The target is a VCBS repeat-containing protein from a Gemmatimonadota bacterium, and the sequence shown may be a single domain of it.

Target sequence: MTSRAFLLPAVLVLLASTVRAQWASRSSAVPLWADSALTKAGFWAGYDFTSRVSPEIAYGDLDGDGLWDIALGIVDKAGRRHGVAIVNQIDRSVHILGAGKPLANGRVEFSDWSLAELLGYRAGVRVLDWHASGWFVWNGQTYVWVQDSE

The site combines a largely hydrophobic helix near the target's N-terminus with neighbouring strands and loops. The starting binder is a 93-residue, three-helix miniprotein.

Starting binder: GEKERRRIVKKYIRKTIKKLKELIRILIRIAKRKPGEDEEIRKDFMKVVKKAFKFLSKARRYARSKTLKELIQKVAALVNQIEDVAEILFAMN

Here is the predicted structure of the unmutated complex.
Amino acid sequence: MTSRAFLLPAVLVLLASTVRAQWASRSSAVPLWADSALTKAGFWAGYDFTSRVSPEIAYGDLDGDGLWDIALGIVDKAGRRHGVAIVNQIDRSVHILGAGKPLANGRVEFSDWSLAELLGYRAGVRVLDWHASGWFVWNGQTYVWVQDSE
Amino acid sequence: GEKERRRIVKKYIRKTIKKLKELIRILIRIAKRKPGEDEEIRKDFMKVVKKAFKFLSKARRYARSKTLKELIQKVAALVNQIEDVAEILFAMN
């Protein structure tokens, strides 16, 4: 008798509550694995989530390993600079793009971005704040700026 | 053209949903696991997660409308939520 009977309703309740949280607010939509990674990296000491970066959340295979990673709109507390944090699912590493960290073009922030489709079903973070922009792409170790050719 | 792209997106979303159903079945295996089964079941679970994301990547390649792109993001969020449930169940011993 019958932990099986008890466990199925518990699994369904957990699943329903995580779906509801994802659809309710951006901070409750962050997976536990990503929230834990951010906390362990000390993210909250210097950064917050923000609705001023668009989109606020996107999922994609950013590091090319077949698991989807998460990209989150962020702001640094000290300078109020906007950017994106990426949490790679495989190793839980946290990568800060902009938000006070200089881009290769000398700018220190961005607020508009999208997932860019790359070869091999990979995605990158395409910056949309200016005309001759570029994107951040995984190079095997970190996310690096690739300048748009046009 | 566009009709064909939408059919391909829907095809791979359907394949992803089949994997979500498999993941839910594995959640039940986690919940009723015997001592020592954690590593084997976790490996099986993650294999199915990777297949779900593989199909989502294929769907995303062909999705051109905002509506289809948003649907793909919502399905990805469901995969992540099922992963969260799996971790909670593993933590319950």

Initially, binder helix 1 lies along target Leu7 to Leu15, helix 2 covers target Leu67, Trp68 and Tyr121, and helix 3 spans target Leu14, Leu32 and Tyr59. All structures are computed, and every outcome comes from comparing predicted interfaces, without measurement. Each trial places substitutions in the incumbent, the best binder so far, and is judged against it.

## Trial 1

The combination of p.Lys32Arg, p.Gln73Glu, p.Lys74Ser and p.Leu78Ala ranks far lower. In helix 3, Glu73 loses the glutamine's hydrogen bond to the target Tyr59 backbone, while the shorter Ser74 and Ala78 give up target Trp23 and Val19. The binder shifts, plausibly because several supports disappear together.

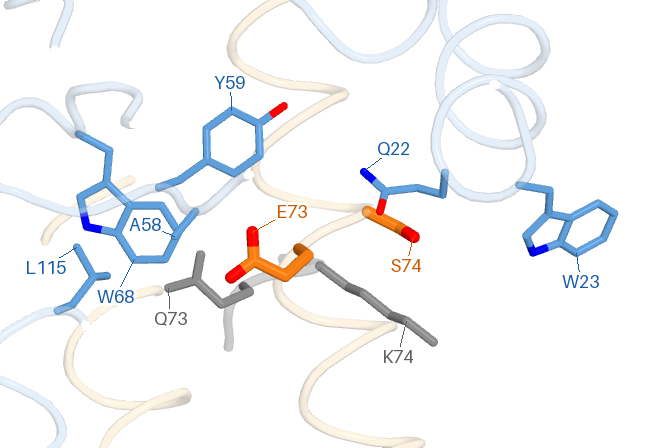
Binder p.Gln73Glu and p.Lys74Ser near target Gln22, Trp23 and Tyr59, with old side chains gray, new ones orange and target residues blue. In every panel, a dashed line is a polar contact in that particular model; a bond that most other predictions lack is treated as absent in the text.

## Trial 2

Together, p.Ile24Phe, p.Phe53Leu, p.Ser57Phe and p.Asn80Phe give a large predicted loss. Binder Phe80 adds target Trp33 and Trp68 to its partners, and Phe24 moves from target Leu15 to Leu8, Val11 and Leu12. Leu53 keeps its contacts, but Phe57 cannot make the serine's hydrogen bond to target Trp68. No single cause is isolated.

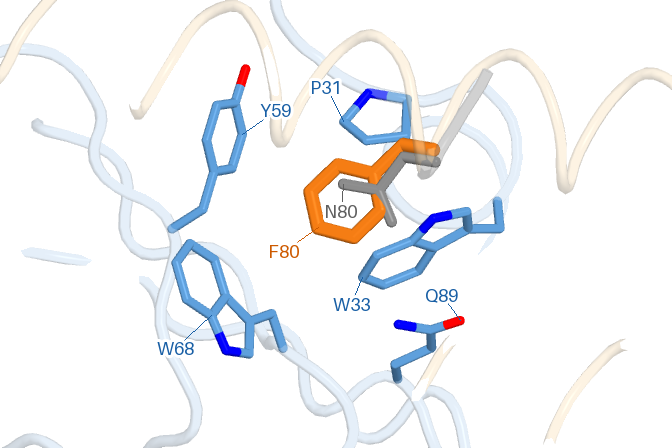
Binder p.Asn80Phe among target Pro31, Trp33, Tyr59 and Trp68.

## Trial 3

Introducing p.Lys32Glu, p.Lys74Gln, p.Ile82Met and p.Val85Ala is predicted to weaken binding greatly. Binder Glu32 turns a like-charge encounter with target Arg4 into a salt bridge. However, Gln74 and Ala85 lose target Trp23 and Leu15, respectively, and the shifted binder sheds helix 2 contacts with target Leu67 and Trp68. The charge pair apparently cannot compensate.

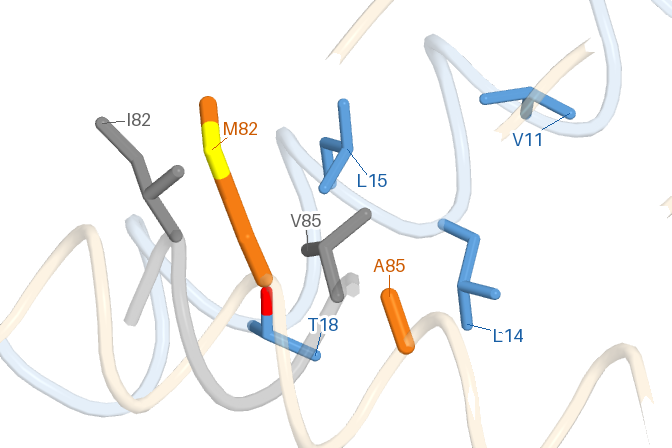
Binder p.Val85Ala and p.Ile82Met beside target Leu14, Leu15 and Thr18.

## Trial 4

With p.Ser57Asn and p.Leu78Phe, the design ranks far lower. Binder Ser57 had hydrogen-bonded to target Trp68, and Leu78 had rested on target Val19. Both replacements are larger and might crowd these partners, but the variant cannot be placed reliably, so its contacts are unknown.

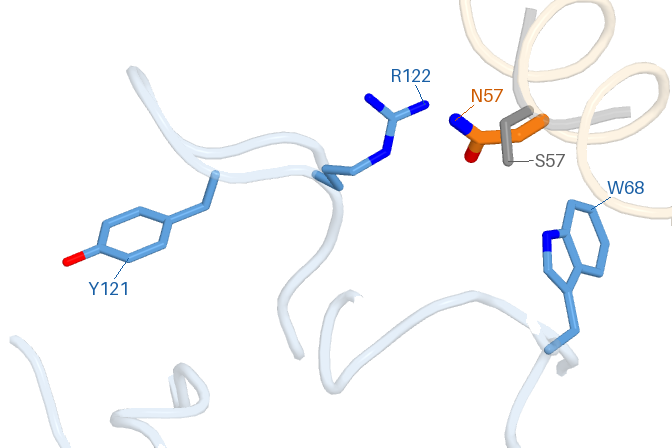
Binder p.Ser57Asn near target Trp68, Tyr121 and Arg122.

## Trial 5

The pair p.Ala31Val and p.Leu89Phe leaves the ranking about level, and the incumbent stays. These binder positions lose target Leu7 and Val11, and as the binder moves, Leu27 and Ile28 also leave the target's N-terminal helix. That stretch therefore seems to contribute little.

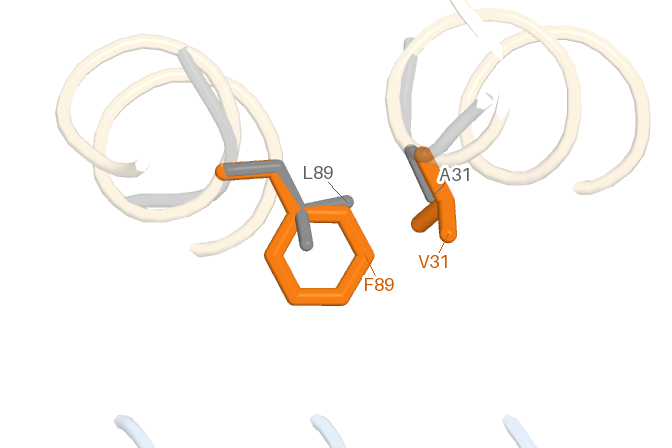
Binder p.Leu89Phe and p.Ala31Val, with the old binder laid onto the new pose and no target residue close enough to draw.

## Trial 6

A large predicted loss follows p.Ala31Glu, p.Lys74Glu, p.Ala76Val and p.Ile82Met. No dependable binding arrangement emerges. Binder Ala76 had sat against target Tyr59 and Trp68, where a branched valine may fit poorly, but the new glutamates, at positions that touched target Leu7 and Trp23, could also be responsible.

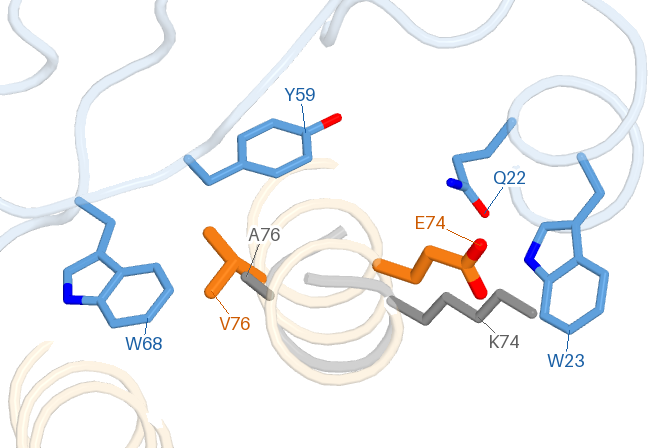
Binder p.Ala76Val and p.Lys74Glu, laid onto the earlier design's pose, near target Trp23, Tyr59 and Trp68.

## Trial 7

The helix 3 substitutions p.Gln73Tyr and p.Ala76Phe are predicted to impair binding severely. Binder Tyr73 trades a backbone hydrogen bond with target Tyr59 for one with Ala29, while Phe76 reaches only the partners alanine already had. Binder Ile72, Ala77 and Asp84 lose packing, suggesting that the rings disturb the seating of the helix.

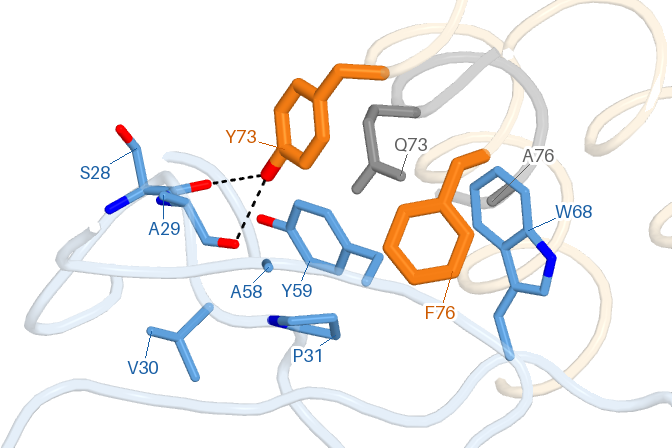
Binder p.Gln73Tyr and p.Ala76Phe near target Ala29, Tyr59 and Trp68.

## Trial 8

A variant carrying p.Ile28Met, p.Phe53Ile, p.Leu56Val and p.Asp84Tyr ranks far lower. The model finds no trustworthy placement for it. Likely contributors are the smaller side chains at binder positions 53 and 56, which covered target Trp68, and the removal of the Asp84 carboxylate, well suited to hydrogen bonding with the target Leu32 backbone.

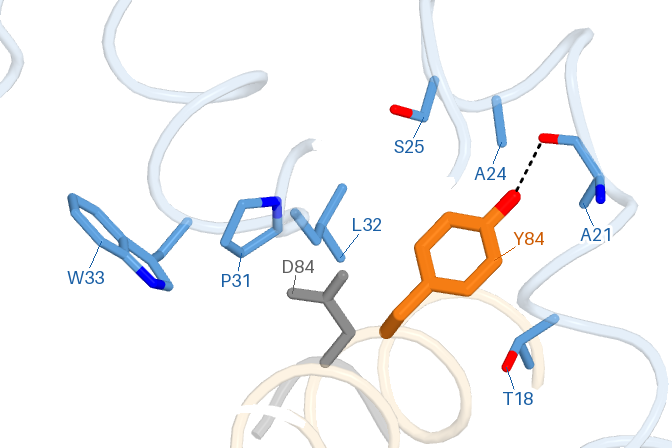
Binder p.Asp84Tyr near target Pro31, Leu32 and Trp33.

## Trial 9

Combining p.Gln73Leu with p.Gln81Phe is predicted to weaken binding sharply. The hydrophobic replacements still touch target Tyr59 and Thr18, respectively, but cannot make the glutamines' hydrogen bonds to those backbones. The binder shifts and its Ala76 leaves target Tyr59, so the amides may have helped position helix 3.

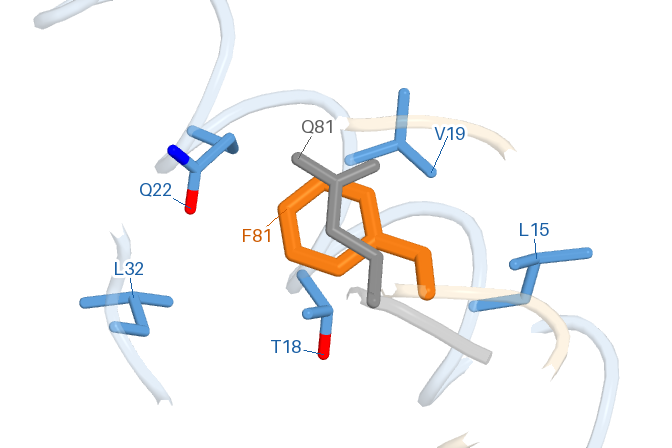
Binder p.Gln81Phe beside target Thr18, Val19 and Gln22.

## Trial 10

The substitutions p.Lys32Phe and p.Lys50Ile produce a predicted loss. Binder Phe32 removes the like charge near target Arg4 and touches Ala5. Ile50 keeps target Leu67 but loses Gly66 and the hydrogen bond to the Asp65 backbone, suggesting that this loop suits a long, polar-tipped lysine better.

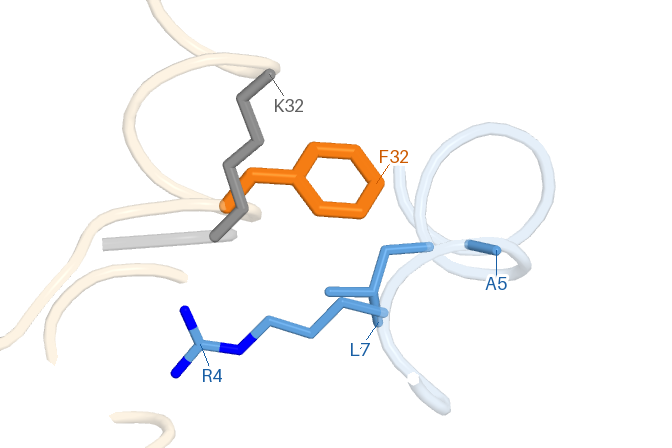
Binder p.Lys32Phe near target Arg4, Ala5 and Leu7.

## Trial 11

The set p.Lys19Ala, p.Ser57Ala, p.Asn80Phe and p.Glu83Gln is predicted to improve binding and becomes the incumbent. Binder Asn80 touched target Pro31 and Tyr59, whereas Phe80 also reaches Trp33 and Trp68, a cluster of rings that suits an aromatic partner. Gln83 turns a glancing contact with target Gln89 into a hydrogen bond, and position 19 remains without a steady partner.

Binder Ala57 gives up the hydrogen bond to target Trp68, and Arg60 now bonds to the target Tyr59 backbone while Gln73 ceases to. Phe80 made the same contacts in trial 2, so its companions evidently matter, and the gain belongs to the whole set.

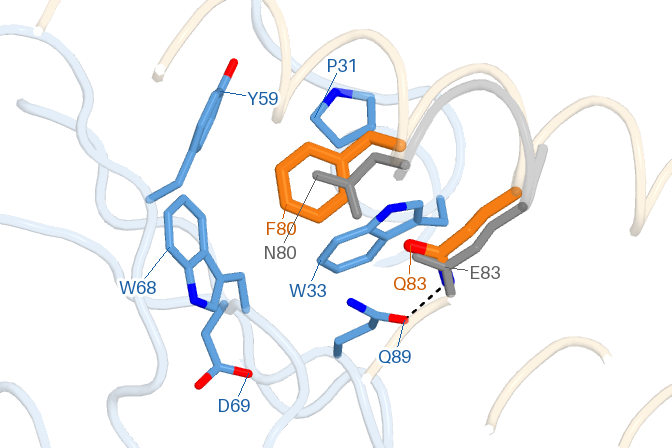
Binder p.Asn80Phe and p.Glu83Gln among target Pro31, Trp33, Tyr59, Trp68 and Gln89.

## Trial 12

Adding p.Ala76Leu and p.Gln81Met makes the design rank lower. Both binder positions keep their partners, target Tyr59 and Trp68 for the first and Val19 for the second. Binder Phe80, however, loses target Trp68, perhaps because the larger Leu76 competes for space.

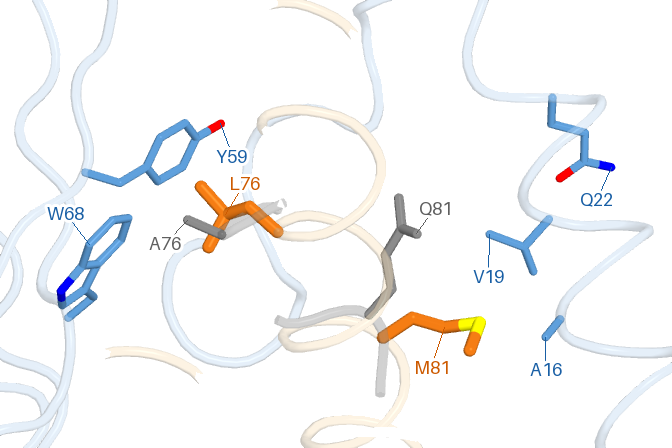
Binder p.Gln81Met and p.Ala76Leu near target Val19, Tyr59 and Trp68.

## Trial 13

Binding is predicted to weaken with p.Met46Leu and p.Gln73Leu. Binder Leu46 in helix 2 still meets target Leu67, and Leu73 still meets target Tyr59. The unchanged contacts do not explain the loss.

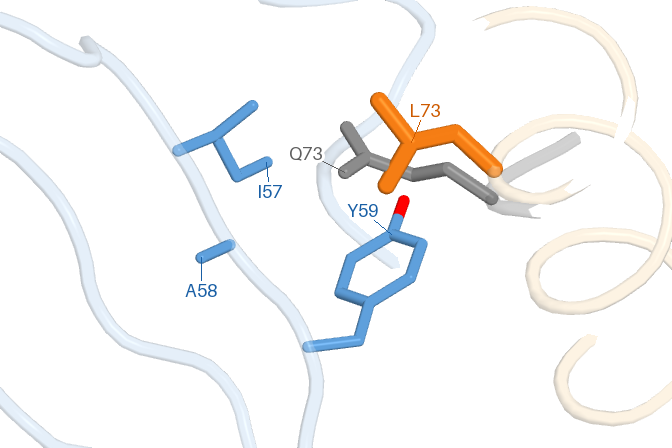
Binder p.Gln73Leu beside target Ile57, Ala58 and Tyr59.

## Trial 14

The pair p.Ala77Gly and p.Ile82Val ranks about the same and is not kept. Binder Gly77 only grazes target Tyr59, and position 82 remains at the fringe of target Leu15. Neither deleted methyl group appears important.

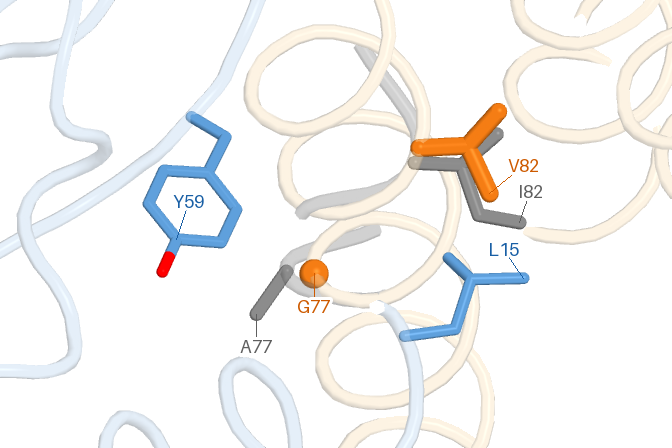
Binder p.Ala77Gly and p.Ile82Val near target Tyr59 and Leu15.

## Trial 15

Together, p.Ala77Gln and p.Val85Phe yield a predicted gain and are carried forward. Binder Gln77 keeps the packing on target Tyr59 and adds a hydrogen bond to it, whereas Phe85 only brushes target Leu15. Binder Arg61 gains a hydrogen bond to the target Gly120 backbone, and helix 1 loses contacts with target Leu7, Leu8 and Val11. The new polar contacts may explain the gain, though neither substitution is tested alone.

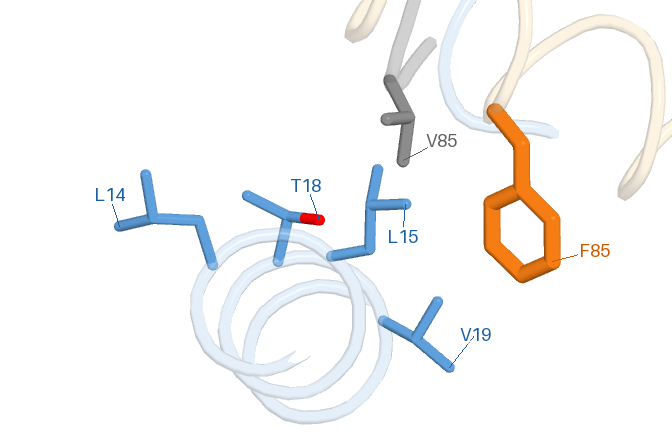
Binder p.Val85Phe near target Leu14, Leu15, Thr18 and Val19.

## Final design and target preferences

The best design combines the substitutions of trials 11 and 15. It ranks far higher than the start, and its interface is predicted with confidence.

Final binder: GEKERRRIVKKYIRKTIKALKELIRILIRIAKRKPGEDEEIRKDFMKVVKKAFKFLAKARRYARSKTLKELIQKVAQLVFQIQDFAEILFAMN

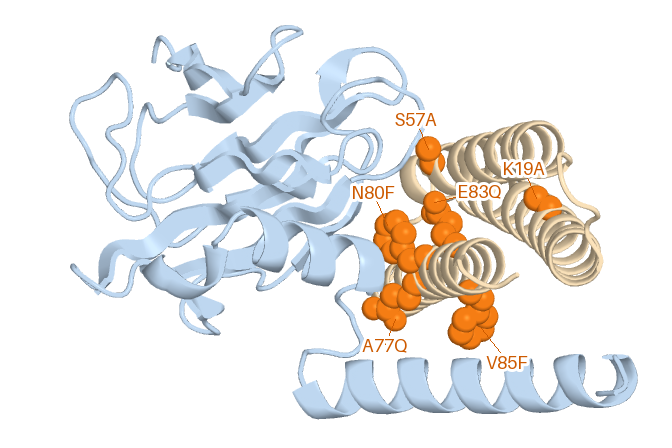
The final complex, with the target pale blue, the binder pale orange and side chains that differ from the start as orange spheres.

The predictions favor an interface built by binder helices 2 and 3 around target Tyr59 and Trp68. They favor an aromatic ring at binder position 80, a small alanine at 76, and hydrophobic Met46, Phe53 and Leu56 over target Leu67 and Trp68, with Lys50 alongside. Around this core, they favor polar binder side chains: Gln73, Gln77 and Arg60 at target Tyr59, Gln83 at target Gln89, Asp84 at the target Leu32 and Trp33 backbone, and Arg61 in a salt bridge with target Glu117. Helix 1 contacts appear dispensable.

Because substitutions always came in groups, the cautions are inferences. The predictions argue against enlarging binder positions 57 or 76, shrinking 53 and 56, removing the Asp84 carboxylate, or replacing Lys50, Gln73 or Gln81 with hydrophobic residues.